# A nanobody against a Burkholderiaceae protein-tyrosine-phosphatase

The most distinctive residue of this site is a target tyrosine, set in a loop between an aspartate and a pair of lysines. The target is a protein-tyrosine-phosphatase from Burkholderiaceae, possibly one domain of it, and the binder is a 123-residue nanobody. All structures and binding changes here are computed predictions, not observations.

Target: MNTILVICTANVCRSPMAEALFKQALPSLRVLSAGIDAVPGMRADPRVVALLESEGLYVGEHRSQQLFSWMIEAAYPVLVMSERQKRVVEHRHPAARGRVFRLLEECDISDPYKKGAEAYRVTHSNICEGVERWSWHLSRLEAEAKSGVCA

Starting nanobody: QVQLQESGGGLVQAGGSLRLSCTASGRSFSIYKAGWFRQAPGKEREFVATVFDDGVSTDYADSVKGRFTISRDNAKNTVYLQMNSLKPEDTAVYYCAANVYYEDDLDEPKLYWGQGTQVTVSS

Backbone model:
Amino acid sequence: MNTILVICTANVCRSPMAEALFKQALPSLRVLSAGIDAVPGMRADPRVVALLESEGLYVGEHRSQQLFSWMIEAAYPVLVMSERQKRVVEHRHPAARGRVFRLLEECDISDPYKKGAEAYRVTHSNICEGVERWSWHLSRLEAEAKSGVCA
Amino acid sequence: QVQLQESGGGLVQAGGSLRLSCTASGRSFSIYKAGWFRQAPGKEREFVATVFDDGVSTDYADSVKGRFTISRDNAKNTVYLQMNSLKPEDTAVYYCAANVYYEDDLDEPKLYWGQGTQVTVSS
Repeated sequence: MNTILVICTANVCRSPMAEALFKQALPSLRVLSAGIDAVPGMRADPRVVALLESEGLYVGEHRSQQLFSWMIEAAYPVLVMSERQKRVVEHRHPAARGRVFRLLEECDISDPYKKGAEAYRVTHSNICEGVERWSWHLSRLEAEAKSGVCA
Repeated sequence: QVQLQESGGGLVQAGGSLRLSCTASGRSFSIYKAGWFRQAPGKEREFVATVFDDGVSTDYADSVKGRFTISRDNAKNTVYLQMNSLKPEDTAVYYCAANVYYEDDLDEPKLYWGQGTQVTVSS
């Protein structure tokens, strides 16, 4: 069973949003989220909760957690929001080198905090795009594995 | 570097009240979210209460609901825990924790823990 691990810094905004979207897109896969520097046990940011509820996604059971090495070792892919987060994760968890990717390949997904309501919509849109692209890729890999292709 | 300092702990009789404070000090920062945790001797640290920057998005452990109230004063960079109807089982070291943003780096919040304040509830 493949596990998708999505990481942001605090595990209350960007990564719970991505987690919820991946669970919707790929219900057969395990999805976890964690934070580089998380206050443990926090619910998702209230602005994120409201945004996701407006789209029929519910994250009331989310509780923030600290990233540990075992989560990285158990997962593919390991997804972060920015190059800065990638460097921090790979530095703190050397086994992660070569296995950590940005959720959106061409740019960082910005932390929307204190940047206005439109920033939350932009971050959500970028996360949706990244989740869609990764979900398509992962679905194709699963289909190839199930077909038992004897190249 | 931000530092968190708890205060307001002490000895109180069962049924009494205490108000804990956690004050953040440092340069050019804001508290995004904060919480209170506690650890009794021989036990793991456990969640007590949290609050987001809006001051109203709160959560509580079941064991303290209705007795404890978390609040914050953003102008003073201080988070409070009002503890009423205290019981001997509330005896623990109470720690605050906060995710803090530095105003010149809104893309990287930092996690800080206080040093703890002792609360002892006698019967």

Numbering runs sequentially along each chain, not by an antibody scheme. That tyrosine is target Tyr113, and nearby lie a nonpolar stretch (Val12, Val39, Met42, Pro46) and several arginines. Each trial mutates the incumbent, the best nanobody so far, and is compared with it.

## CDR2, CDR3 and the target loop around Val39

Trial 1 is S57T/L111Q. Binder Ser57 rests on target Pro46, and binder Leu111 on target Asp37 and Val39. The pair is expected to hurt and is dropped. Thr57 keeps its contact, and Gln111 adds hydrogen bonds with target Asp37 and the Ala38 backbone. However, binder Asp59 loses its salt bridge to target Arg43, and packing on Val39 and Met42 shifts, which may outweigh the gains.

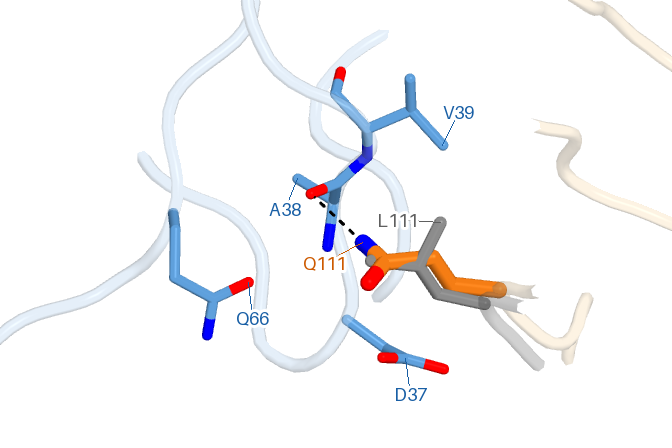
L111Q near target Asp37, Ala38 and Val39, with the old side chain gray, the new one orange and target residues blue. These views use one predicted model apiece and draw its polar contacts as dashes; only those that persist from model to model count as bonds in the text.

Trial 2 makes S57N/N99Y. Besides Ser57 on target Pro46, this replaces binder Asn99, which touches target Val39 and hydrogen-bonds to the Asp37 backbone. The variant comes out ahead in the prediction and becomes the incumbent. Asn57 stays on Pro46, while Tyr99 packs against target Ala10 and Val39 and bonds to the backbone of both Asp37 and Val39. A ring tipped with a hydroxyl plausibly suits this mix of small nonpolar side chains and accessible backbone, though neither mutation is tested alone.

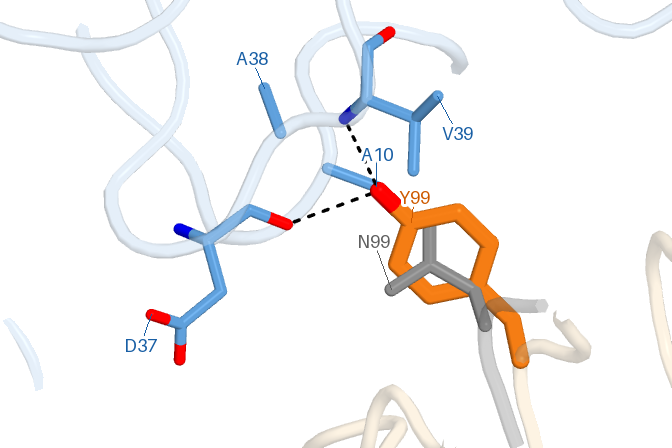
N99Y beside target Ala10, Asp37, Ala38 and Val39.

In trial 3, D59G/D105R replaces two binder aspartates that form salt bridges, Asp59 with target Arg43 and Asp105 with target Arg84. By the model, this design is far less likely to bind. No reliable complex emerges, so the new contacts are unknown. Glycine removes one charge partner and arginine would face a like charge, either of which could be costly.

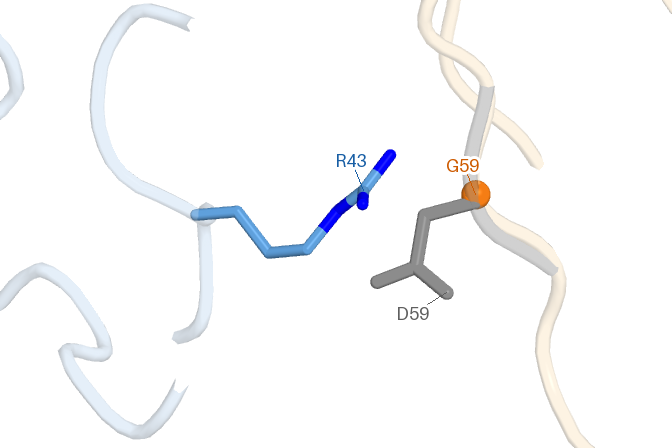
D59G near target Arg43, with the variant overlaid on the earlier design's pose.

Trial 4 tests Y99P/Y101M. Binder Tyr99 holds target Ala10, Asp37 and Val39, while binder Tyr101 lies against target Asp111 and Tyr113 and hydrogen-bonds to Asp111. The prediction puts the variant far behind, again without a trustworthy placement. Neither new side chain can replace a tyrosine hydroxyl, and proline may also distort CDR3.

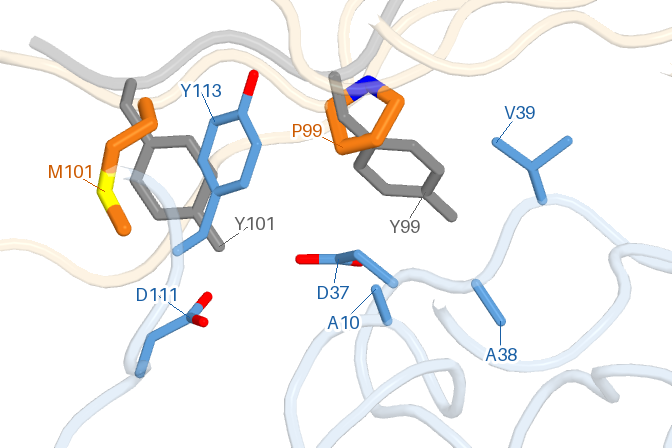
Y99P/Y101M with target Ala10, Asp37, Val39, Asp111 and Tyr113.

## CDR1, CDR2 and the stretch from Met42 to Pro46

Trial 5 introduces F29I/F52W. Binder Phe29 has no lasting target contact, and Phe52 lies across target Ala44, Asp45 and Pro46. The change is expected to help greatly, and both mutations are carried forward. Trp52 keeps those contacts and also reaches target Val12, while binder Ser30 and Leu106 now engage target Tyr113. The larger ring probably covers this surface more fully. Ile29 stays off the target, but could contribute by reshaping CDR1.

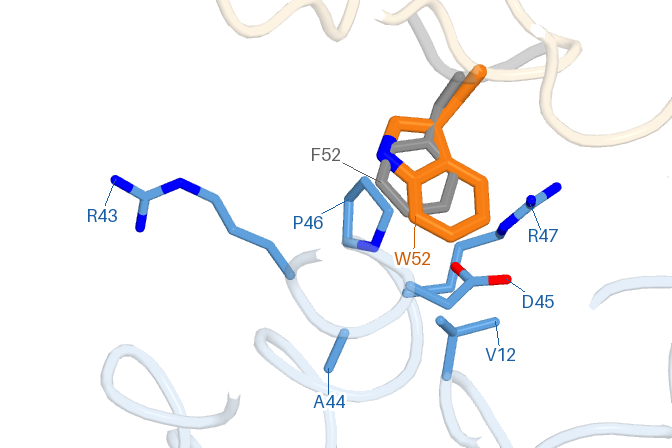
F52W against target Val12, Ala44, Asp45 and Pro46.

Trial 6 applies S28N/K33L. Binder Ser28 makes no consistent contact, whereas Lys33 touches target Met42 and hydrogen-bonds to the Arg43 backbone. The result is more likely to bind, by the model, and takes over as incumbent. Asn28 finds no partner. Leu33 gives up the hydrogen bond but stays on Met42, which binder Thr50 now touches again. A nonpolar neighbor may suit the methionine better than a partly buried charge.

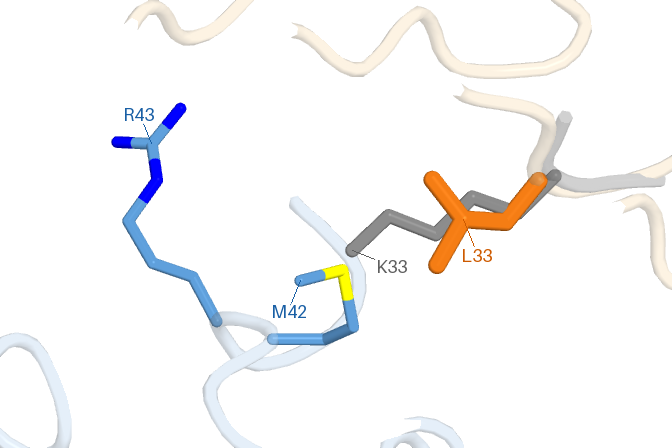
K33L next to target Met42 and Arg43.

## The edges at Pro46 and Arg84

Trial 7 is N57S/E108S. Binder Asn57 sits on target Pro46, and Glu108 hydrogen-bonds to target Thr9 while leaning on Arg84. The prediction comes out about level, so the incumbent stays. Ser57 only grazes Pro46, and Ser108 trades the Thr9 bond for one to Arg84. An acid therefore seems dispensable at 108.

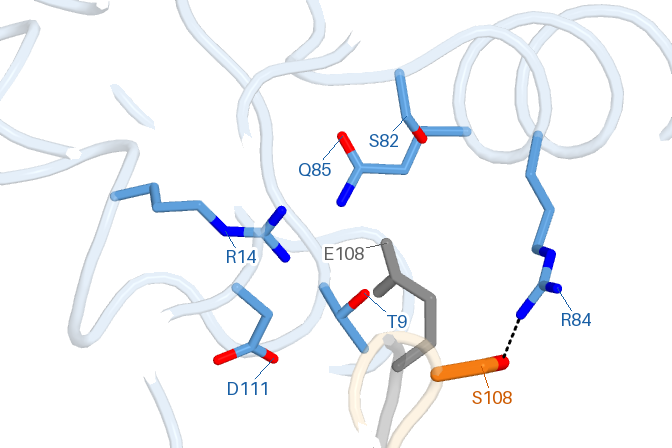
E108S among target Thr9, Arg14, Arg84 and Gln85.

Trial 8, N57S/K110Y, changes Asn57 on target Pro46 together with binder Lys110, which has no regular target partner. It is expected neither to help nor to hurt, and is not kept. Ser57 again loosens its contact, and Tyr110 hydrogen-bonds to target Arg84. A bond at the rim competes with water and may add little.

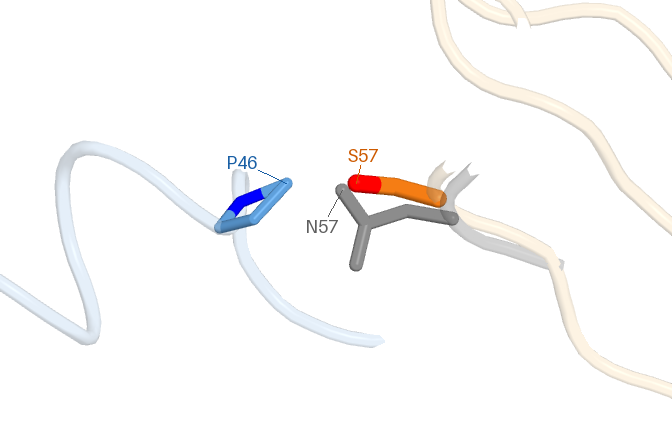
N57S beside target Pro46.

## CDR1 and CDR3 between Asp37, Asp45 and Tyr113

Trial 9 combines Y32W/N57L. Binder Tyr32 packs among target Val12, Asp45 and Tyr113 and hydrogen-bonds to Asp45, while Asn57 touches target Pro46. This variant falls far behind in the prediction. Leu57 still meets Pro46. Trp32 contacts target Ala10, Val12 and Tyr113 but loses Asp45 entirely, suggesting that extra bulk cannot replace a well-placed hydroxyl. The leucine may share the blame.

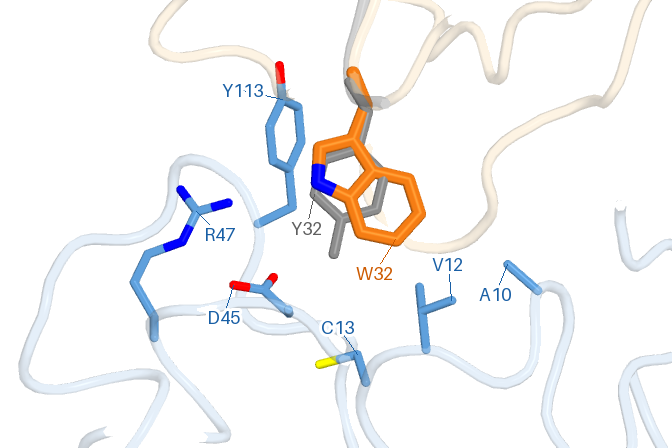
Y32W among target Ala10, Val12, Asp45 and Tyr113.

In trial 10, Y99L/E103G replaces binder Tyr99, with its packing and its bonds to the target Asp37 and Val39 backbone, and Glu103, which forms a salt bridge with target Lys114. The model finds the design less likely to bind. Leu99 keeps the packing on Ala10 and Val39 but cannot make those bonds, and Gly103 leaves the target. Either polar loss could explain the decline.

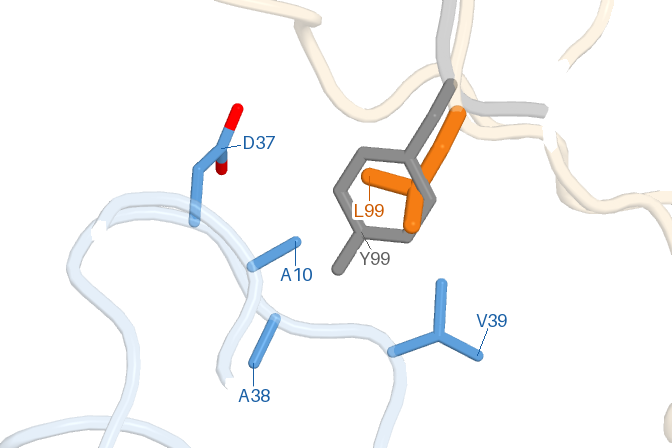
Y99L with target Ala10, Asp37, Ala38 and Val39.

Trial 11 makes Y99R/E108W, altering Tyr99 at target Ala10, Asp37 and Val39, and Glu108 at target Thr9 and Arg84. Predicted binding is about unchanged, and the incumbent remains. Arg99 retains Ala10 and the Asp37 backbone bond but loses Val39. Trp108 spreads over target Ile36, Arg84, Gln85 and Val88. A long hydrogen-bond donor may partly stand in for tyrosine, or the tryptophan may offset a loss.

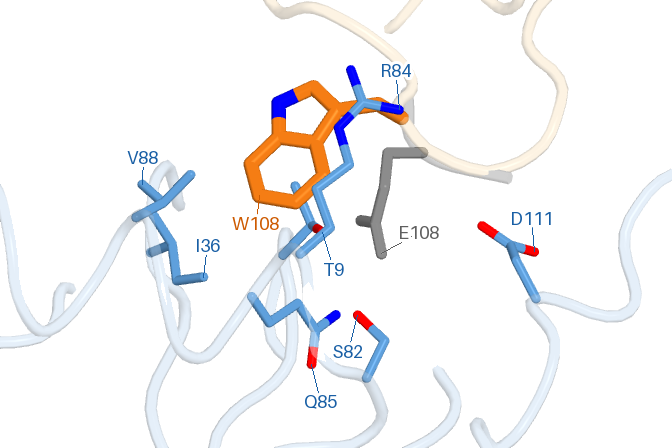
E108W near target Ile36, Arg84, Gln85 and Val88.

Trial 12 tests S30Y/Y99D. Binder Ser30 hydrogen-bonds to target Tyr113, and Tyr99 spans target Ala10, Asp37 and Val39. These mutations are expected to hurt. Tyr30 rests on target Lys114 instead, and Asp99 hardly reaches the tyrosine's former partners. Aspartate is short, cannot donate to backbone carbonyls and may be repelled by target Asp37, though the lost Ser30 bond could also matter.

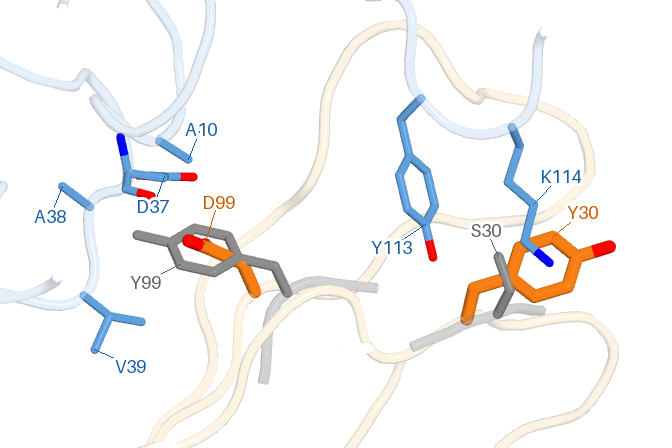
S30Y/Y99D with target Ala10, Asp37, Val39, Tyr113 and Lys114.

Trial 13 is Y32N/L106Q. Binder Tyr32 links target Val12, Asp45 and Tyr113, and Leu106 also packs on Tyr113. The design comes out behind in the prediction. Asn32 keeps Tyr113 and hydrogen-bonds to target Arg47 but loses Val12 and Asp45, while Gln106 merely brushes the Tyr113 loop. Both polar replacements probably leave nonpolar surface less well covered.

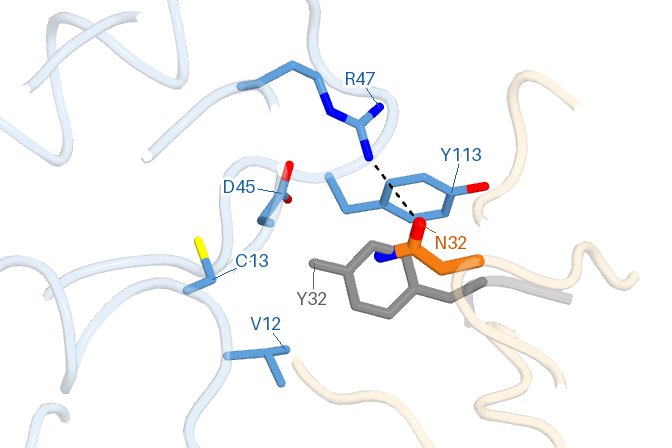
Y32N near target Val12, Asp45, Arg47 and Tyr113.

## Around Pro46, Lys114 and Thr9

Trial 14, N57S/E103D, shortens Asn57 on target Pro46 and Glu103, the partner of target Lys114. By the model, it is about as likely to bind as the incumbent, which stays. Both new residues make only faint contact. The Lys114 salt bridge thus looks expendable, pointing to Y99L as the likelier cause in trial 10, although glycine could also loosen CDR3. Repeated ties with N57S likewise suggest that N99Y drove trial 2.

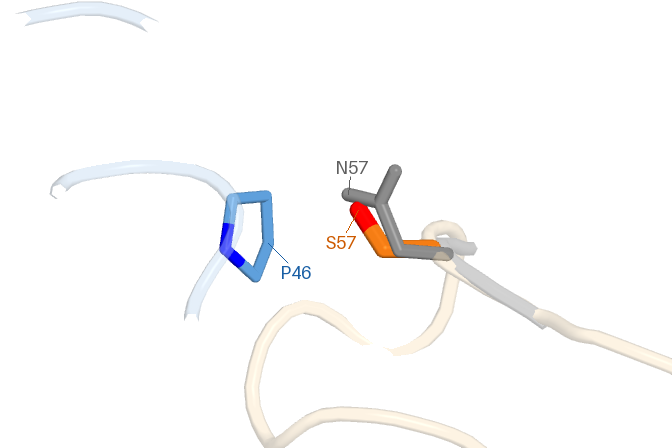
N57S at target Pro46.

Trial 15 brings Y32H/P109V. Binder Tyr32 touches target Val12 and Tyr113 and bonds to Asp45, while Pro109 rests on target Thr9. The variant is less likely to bind, by the model. Val109 keeps Thr9, but His32 retains only Tyr113. The smaller ring seems unable to span the site, and removing proline may also make CDR3 more flexible.

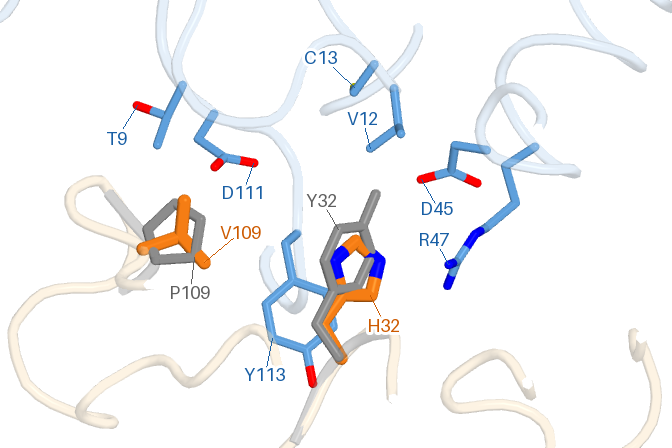
Y32H/P109V with target Thr9, Val12, Asp45 and Tyr113.

## What this target wants

The best design is the incumbent from trial 6, carrying S28N/F29I/K33L/F52W/S57N/N99Y. It comes out far ahead of the start in the prediction, with a confidently modelled interface.

Final nanobody: QVQLQESGGGLVQAGGSLRLSCTASGRNISIYLAGWFRQAPGKEREFVATVWDDGVNTDYADSVKGRFTISRDNAKNTVYLQMNSLKPEDTAVYYCAAYVYYEDDLDEPKLYWGQGTQVTVSS

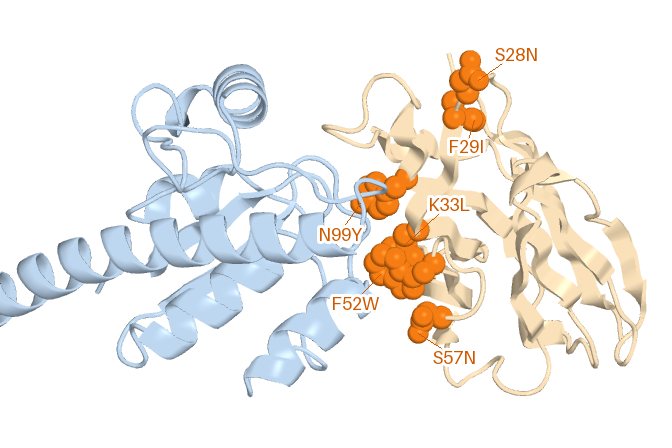
The final complex, with the target pale blue, the binder pale orange and side chains that differ from the start as orange spheres.

Because mutations came in pairs, single-position preferences are inferences. The predictions favor an aromatic core on the binder: Tyr32 bonding to target Asp45 between Val12 and Tyr113, Trp52 covering Val12 and Ala44 to Pro46, Tyr99 packing on Ala10 and Val39 while bonding to the target backbone, and Tyr101 meeting Asp111. They also favor nonpolar side chains at binder 33 and 106, against target Met42 and Tyr113.

Around that core, the favored design keeps binder Asp53, Asp59, Asp105 and Asp107 opposite target Arg47, Arg43, Arg84 and Lys115, though the first and last are untested. Binder positions 108 and 110 look tolerant, 103 accepts either acid, and 57 takes serine or asparagine.

The predictions argue against replacing Tyr32, since tryptophan, asparagine and histidine all lose the bond to target Asp45. They also disfavor proline, leucine or aspartate at binder 99, and stripping the acids that face target Arg43 and Arg84.